Variants of a minibinder against a Basidiomycota signal transduction histidine kinase

The binder covered a mostly helical surface of a signal transduction histidine kinase from Basidiomycota, where glycines lay among aromatic and aliphatic side chains, bordered by charged residues. All structures and binding effects here are computed estimates that experiments would have to confirm.

Target sequence: MPDKATPAKPDKKAEEKKYEEALPSKPNIIDVEVFNQIRDMDGDDEDEGAEGGGHEFSKGIVWGFFEQAESTFEQMEEAIAAKDLPKLSGLGHFLKGSSAALGIIRVQASCEKMQHYGHLRDEEAGEPLKADEALKRIKELLEKCKADYEDAKKWMEELYEEDA

Starting binder, 79 residues: SAYINRTVAKIRIKLFLAQAYSKKGDKEKLRKYLSETKELLKEVEKYIEENPDNSDDMEDLREDFEEFKEIVASLEAKL

Backbone model:
Amino acid sequence: MPDKATPAKPDKKAEEKKYEEALPSKPNIIDVEVFNQIRDMDGDDEDEGAEGGGHEFSKGIVWGFFEQAESTFEQMEEAIAAKDLPKLSGLGHFLKGSSAALGIIRVQASCEKMQHYGHLRDEEAGEPLKADEALKRIKELLEKCKADYEDAKKWMEELYEEDA
Amino acid sequence: SAYINRTVAKIRIKLFLAQAYSKKGDKEKLRKYLSETKELLKEVEKYIEENPDNSDDMEDLREDFEEFKEIVASLEAKL
Repeated sequence: MPDKATPAKPDKKAEEKKYEEALPSKPNIIDVEVFNQIRDMDGDDEDEGAEGGGHEFSKGIVWGFFEQAESTFEQMEEAIAAKDLPKLSGLGHFLKGSSAALGIIRVQASCEKMQHYGHLRDEEAGEPLKADEALKRIKELLEKCKADYEDAKKWMEELYEEDA
Repeated sequence: SAYINRTVAKIRIKLFLAQAYSKKGDKEKLRKYLSETKELLKEVEKYIEENPDNSDDMEDLREDFEEFKEIVASLEAKL
């Protein structure tokens, strides 16, 4: 049951009860409050008159993120091969910010760890990492990050297929 | 500061749009969002010049700035 309280947004969905019930069954992959701020940018669409889809602006933002994230993953693979830890730290920071902008929680968290590992740090453990250990952790983290990314991507793709 | 963080957020959104329209082949919108991004990048550049310290926040901003410039250059090559 899980009733799920109606979001504060008035025009995101046709039937609030159906939409809310679908959301509670998913693992927490998206911070929907953050993501809905992006969806709110669709508010100047002419839903009553246009019938043209209504979400082209936010869809553009989301698909642009897909391009940026996938390009960043390619750059991370190249930086790992080059053992370029400073570059990996910068790429981690960059994708962290991009993920945060859309509320993509798990990717954001992995990128923050990658940023710190690229600086040879493990949070506030007080002992710096050796370069080989940092690279090993970053390799493992990238695999997890890509899997979490695909989960988020699938959720967003399905959202835009169901919106009228 | 809050001001520069808002500017960076705007850049991210505009670059997402530019990348999407580049993939669609819509050069008019690509050019539009690249132009808007470049104006915002001038604000970030000025802020960096005015804040030469080595704080973690400023290093993060410089890294973002360099990455944004690389994306802009890559997209401009498709015009």

In the starting model, binder helix 1 lay against the target helix spanning Phe57 to Gln68 and also reached target Gly97, Ser98 and Leu102. Binder helix 3 covered target Lys87, His93 and Phe94. Each mutant was made from, and compared with, the running best, initially this design.

The first mutant was Q19I+D56E. Binder Gln19, on helix 1, only grazed target Gly64, Glu67 and Gln68, and Asp56, on helix 3, had no lasting contact. The pair gave a large predicted gain and became the running best. Ile19 packed against the residues that glutamine had grazed, while binder Glu56 formed a salt bridge with target Arg121. Better nonpolar packing, the longer reach of glutamate, or both may have been responsible.

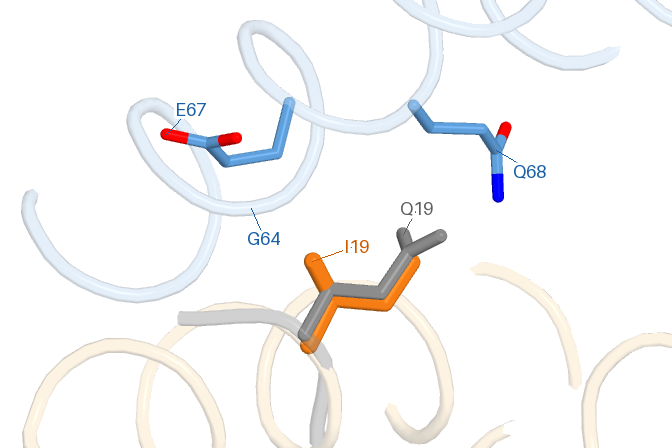
Q19I beside target Gly64, Glu67 and Gln68, with the old side chain gray, the new one orange and target residues blue. These views use one predicted model apiece and draw its polar contacts as dashes; some don't hold up in repeat predictions, and the text doesn't count them.

R12K changed the helix 1 arginine that rested on target Gly97. It scored far below the running best. The mutant could not be placed reliably on the target, so no contacts explained the result. Since lysine kept the positive charge, arginine's length or flat guanidinium group probably mattered.

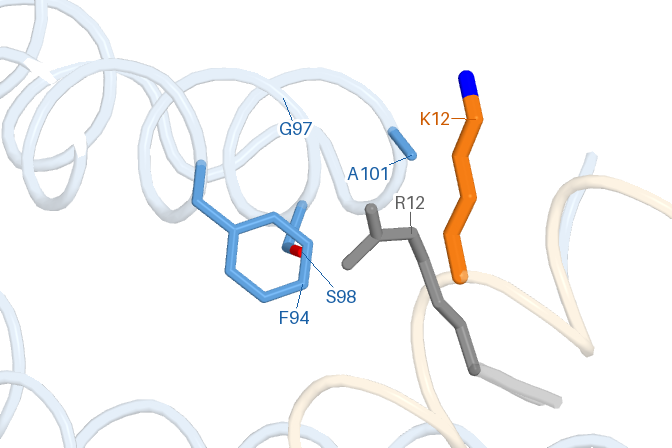
R12K with target Phe94, Gly97, Ser98 and Ala101.

F16T+E56Y replaced binder Phe16, which sat on helix 1 among target Ile61, Gly64, Phe65, Gln68, Ser98 and Leu102, and the glutamate paired with target Arg121. The predicted loss was large. No dependable binding arrangement emerged, though a small polar threonine would plausibly leave the pocket underfilled, and tyrosine could not keep the salt bridge.

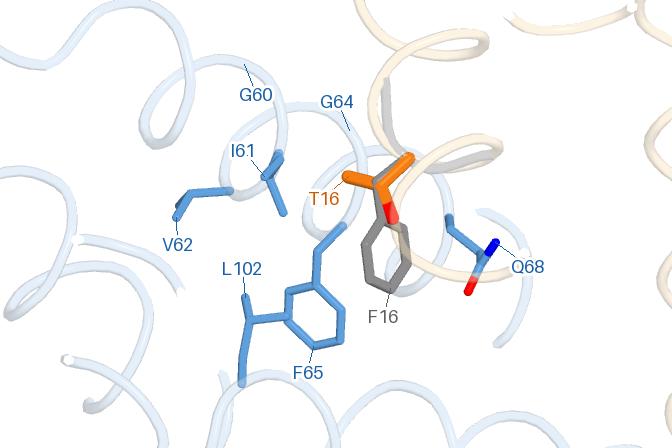
F16T laid onto the earlier design's pose, near target Ile61, Gly64, Phe65, Gln68 and Leu102.

F68V shrank a helix 3 side chain that leaned on target Phe94, and was predicted to be harmful. Valine still touched Phe94, and binder Arg12 gained a hydrogen bond to that residue's backbone, but binder Glu63 left target His93. The larger ring may have supported helix 3 better against this aromatic patch.

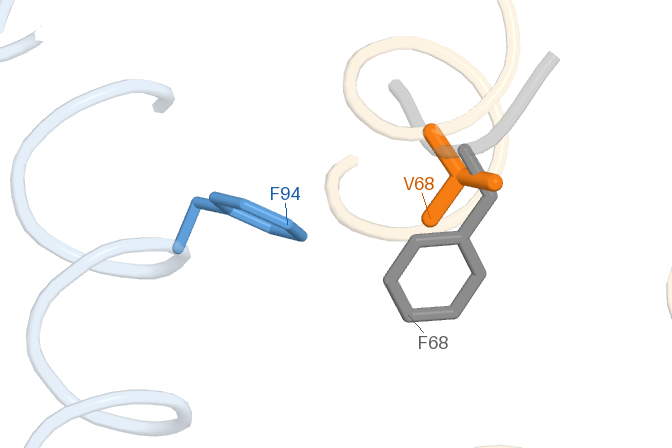
F68V next to target Phe94.

In I19Y+K32R, the outgoing isoleucine lay against target Gly64, Glu67 and Gln68, while Lys32, on binder helix 2, brushed target Asp47 and Glu48. This mutant scored far below the running best. Arg32 made a salt bridge with target Glu48, but Tyr19 kept only Gln68, and binder Leu17, Lys23 and Glu63 lost packing. Tyrosine may have been too bulky for such closely spaced helices.

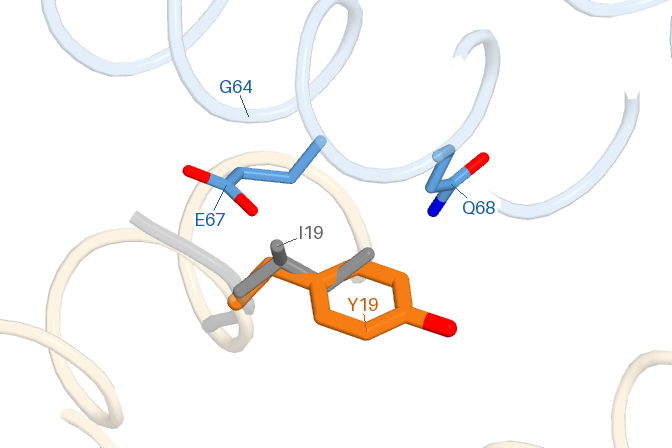
I19Y with target Gly64, Glu67 and Gln68.

K29H replaced a helix 2 lysine that formed a salt bridge with target Glu51. It was predicted to be harmless, and the running best stood. His29 found no steady partner, and binder Asp60 lost its hydrogen bond to target Gln115, suggesting that neither polar link contributed much.

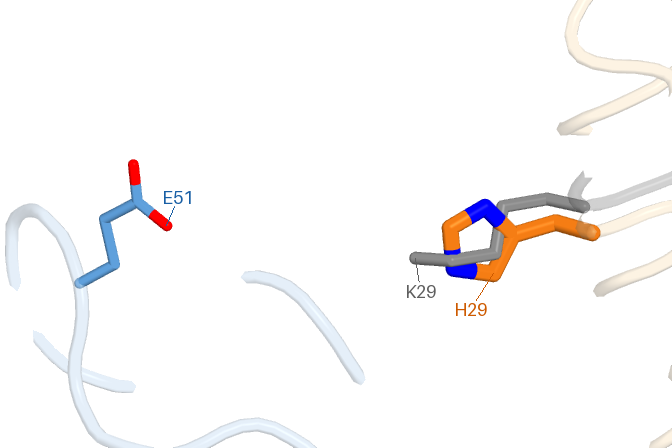
K29H near target Glu51.

I13L+E67Q altered Ile13 on binder helix 1, which touched target Ile61, and Glu67 on binder helix 3, which touched target Phe94. A predicted gain made this the running best. Leu13 reached target Ile38 and Met41 as well as Ile61, while Gln67 stayed on Phe94 and hydrogen-bonded to the backbone of target Gly90. Leucine's branching farther from the backbone or glutamine's ability to donate a hydrogen bond could each explain the gain.

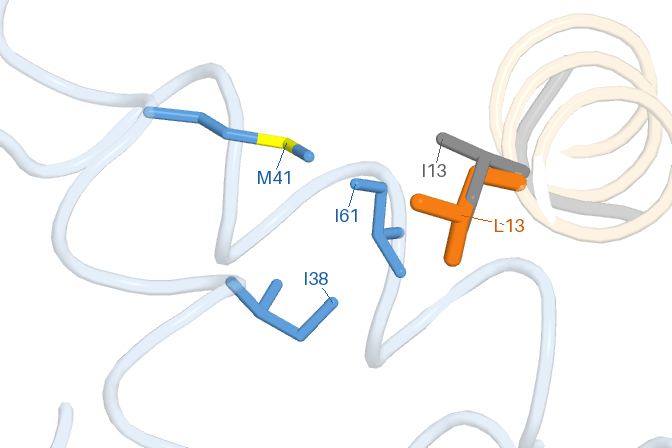
I13L among target Ile38, Met41 and Ile61.

R12Q+Y21H exchanged the arginine over target Gly97 and a helix 1 tyrosine with no stable target contact. The result was a large predicted loss. Gln12 hydrogen-bonded to target Gln68 and touched Ser98, His21 remained unengaged, and binder Leu13 lost target Ile38. Given R12K, removing the arginine was the likelier cause.

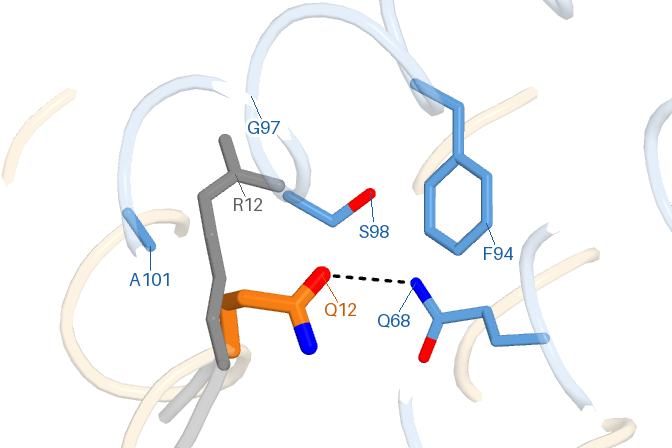
R12Q with target Gln68, Phe94, Gly97 and Ser98.

Y33L+D64L put leucines in place of helix 2 Tyr33, which skimmed target Phe57, and helix 3 Asp64, which lay against target His93 and hydrogen-bonded to it. The pair was predicted to be harmful. Leu64 touched target His93 and Phe94, and Leu33 had no lasting contact. The binder shifted, bringing its Ala20 and Tyr21 onto target Phe57 while its Leu13 lost target Ile38 and Ile61 and its Phe16 lost target Gly64. That reseating of helix 1 may have outweighed the new packing.

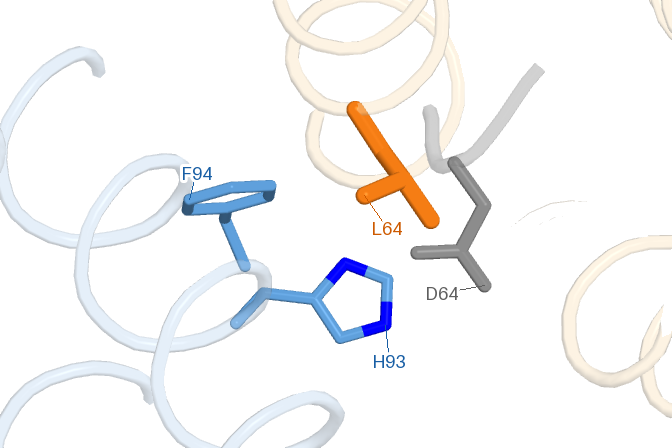
D64L beside target His93 and Phe94.

R12H+F16L changed both the arginine on target Gly97 and the phenylalanine that stretched from target Ile61 to Ser98 and Leu102. It scored below the running best. His12 touched target Phe94, Gly97 and Ser98, but Leu16 fell short of Ser98 and Leu102. Binder Glu56 also approached the like-charged target Glu123. An underfilled pocket, the missing arginine and repulsion could all have contributed.

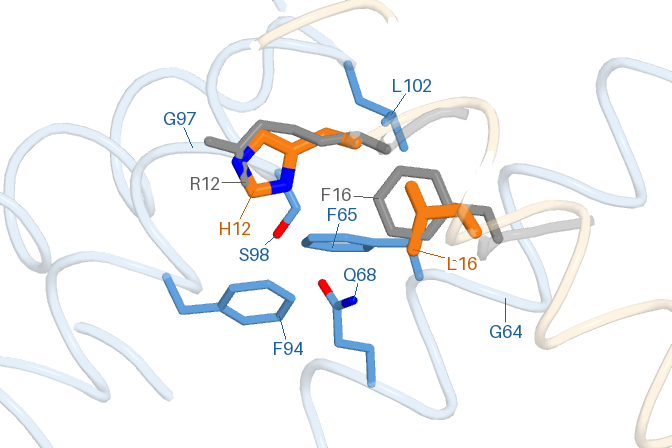
F16L and R12H with target Phe65, Phe94, Gly97, Ser98 and Leu102.

F16L+L17F swapped the binder's pocket phenylalanine with the adjacent leucine, which covered target Phe57, Gly60 and Ile61. A large predicted loss followed. Phe17 kept those partners, Leu16 again missed target Ser98 and Leu102, and binder Ile19 and Ala20 lost packing along the target helix. A ring at position 17 apparently could not stand in for one at 16, and may have propped the helices apart.

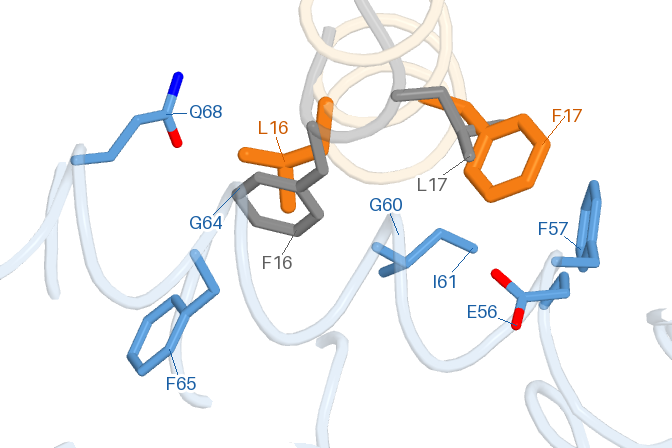
F16L and L17F along target Phe57, Gly60, Ile61, Gly64 and Phe65.

F16L+Q67M combined the same pocket replacement with a change to binder Gln67, which engaged target Gly90 and Phe94. This was predicted to be harmful. Met67 kept Phe94 but lost the hydrogen bond to Gly90, and Leu16 lacked target Ser98 and Leu102. The recurring gap suggested that leucine was too short, although F16L was never tested alone.

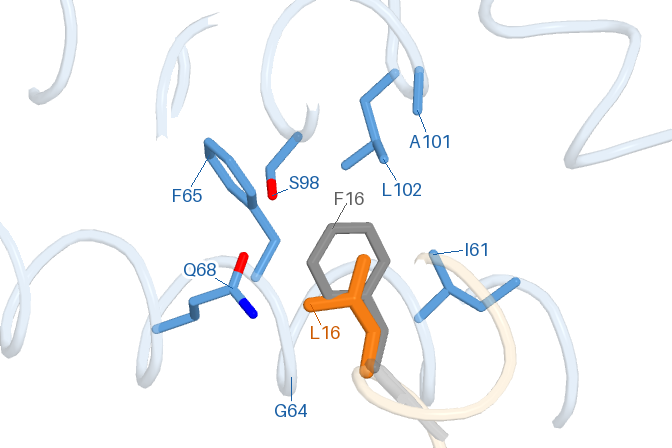
F16L among target Ile61, Phe65, Ser98 and Leu102.

F16Q+E63L replaced the pocket phenylalanine along with a helix 3 glutamate that rested on target His93. The mutant scored far below the running best. Gln16 retained only target Ile61, Gly64 and Phe65, and Leu63 scarcely reached target Gly90. Placing a polar amide in a largely nonpolar pocket was probably costly.

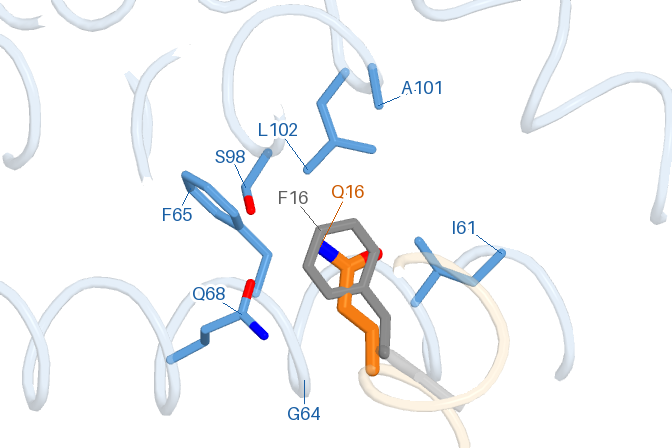
F16Q with target Ile61, Gly64, Phe65 and Leu102.

E63F changed only the binder glutamate on target His93. It was predicted to be helpful and was carried forward as the running best. Phe63 lay across target Lys87, Gly90 and Leu91. Binder Arg12 gained a hydrogen bond to the backbone of target Phe94, and binder Ile71 moved from target Phe94 to Gln68. Glycine leaves a helix surface open, which likely suited a flat ring.

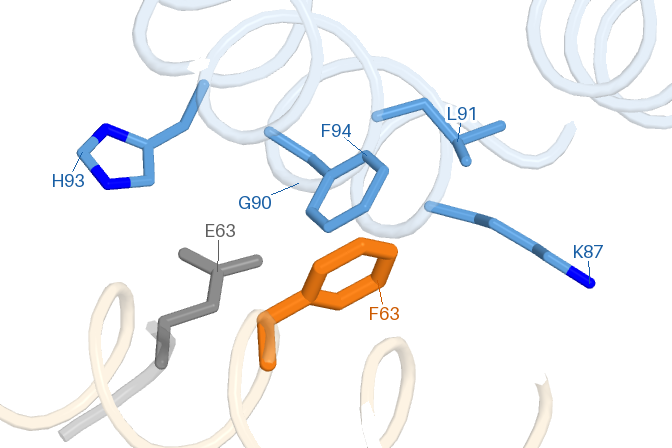
E63F beside target Lys87, Gly90, Leu91 and His93.

D64V+Q67F replaced the binder aspartate hydrogen-bonded to target His93 and the glutamine on target Phe94. It scored about level with the running best and was not kept. Val64 touched Phe94, Phe67 reached target Gln75, Leu91 and Phe94, and binder Ile71 left target Gln68. Added nonpolar packing may have roughly repaid the lost interactions.

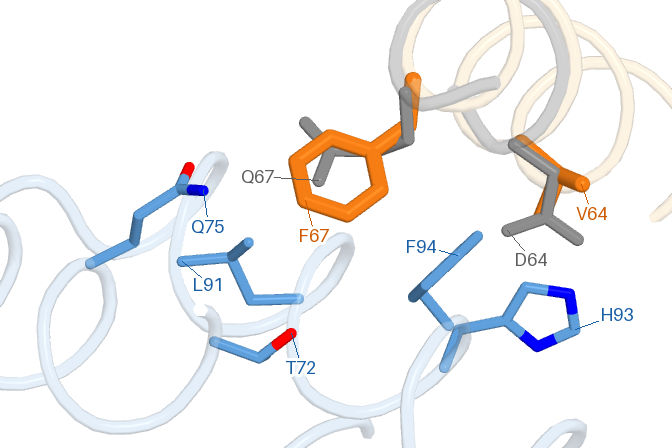
Q67F and D64V with target Gln75, Leu91, His93 and Phe94.

F16M+K23R altered the pocket phenylalanine and the helix 1 lysine paired with target Glu67. The combination was predicted to be harmless, leaving the running best unchanged. Arg23 preserved the salt bridge, and binder Glu59 gained a hydrogen bond to target His119. Met16 lost target Gln68 but, unlike leucine or glutamine, reached Ser98 and Leu102, suggesting that nonpolar reach mattered more than aromaticity.

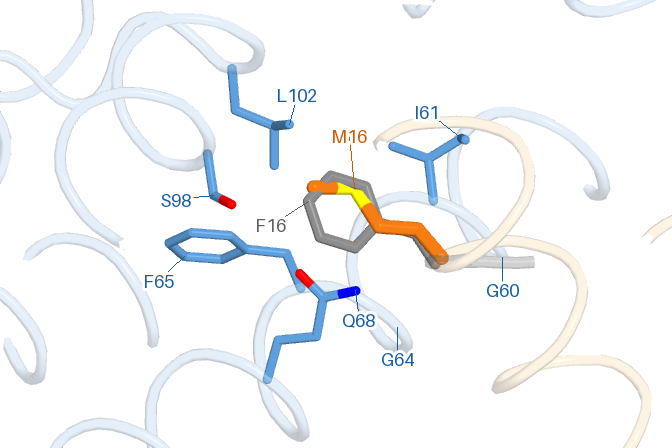
F16M among target Ile61, Phe65, Ser98 and Leu102.

I19M replaced the binder isoleucine, which by then touched target Gly64 and Glu67. There was no clear predicted gain or loss, and isoleucine stayed. Met19 lay against target Glu67 and Gln68, so a flexible nonpolar chain seemed to serve about as well.

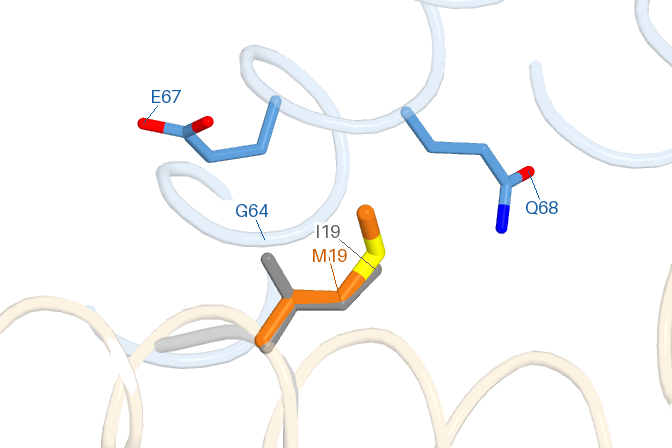
I19M next to target Gly64, Glu67 and Gln68.

A2P+A20Y changed two alanines on binder helix 1: Ala2, with no steady contact, and Ala20, which faced target Gly60. The mutant scored about even with the running best and was not adopted. Pro2 remained unengaged, while Tyr20 hydrogen-bonded to target Glu56 and packed against it, Gly60 and Trp63. Binder Lys29 also paired with target Glu48. The contacts did not explain why these additions brought no gain.

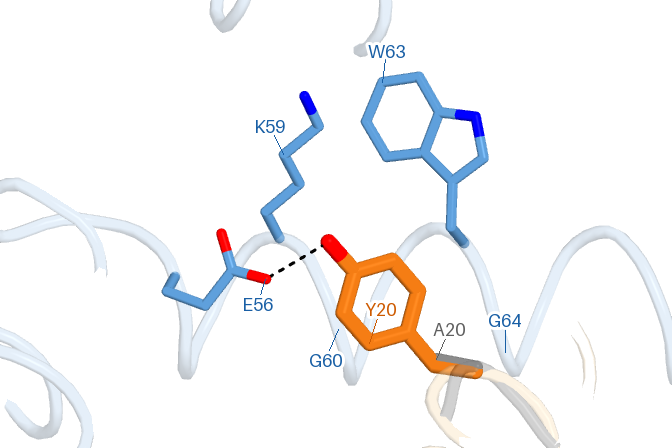
A20Y with target Glu56, Gly60 and Trp63.

The best design overall carried I13L+Q19I+D56E+E63F+E67Q. It scored far above the start, and its interface was predicted with confidence.

Final sequence: SAYINRTVAKIRLKLFLAIAYSKKGDKEKLRKYLSETKELLKEVEKYIEENPDNSEDMEDLRFDFEQFKEIVASLEAKL

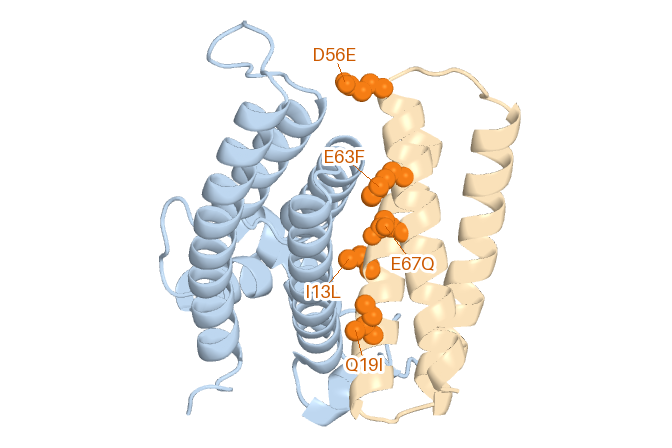
The whole final complex, with the target pale blue, the binder pale orange and side chains that differ from the start as orange spheres.

On binder helix 1, the predictions favored arginine at position 12, over target Gly97, and a long nonpolar side chain at 16 that reached target Ser98 and Leu102: phenylalanine, or methionine in the one pairing tried. Around these they favored aliphatic residues, with Leu13 and Leu17 against target Ile61 and isoleucine or methionine at 19. On helix 3 they favored phenylalanine at 63, over target Gly90, and at 68, against target Phe94. Binder Glu56, paired with target Arg121, and binder Gln67, on target Phe94, each belonged to a helpful pair, though neither was isolated.

The predictions disfavored lysine at binder position 12 and valine at 68. Less certainly, because other replacements came with them, they also disfavored glutamine or histidine at 12, short or polar residues at 16, and aromatic rings at 17 or 19. Extra polar contacts at the rim did not reliably improve predicted binding, and close packing over the target's glycines and nonpolar pocket appeared to count for more.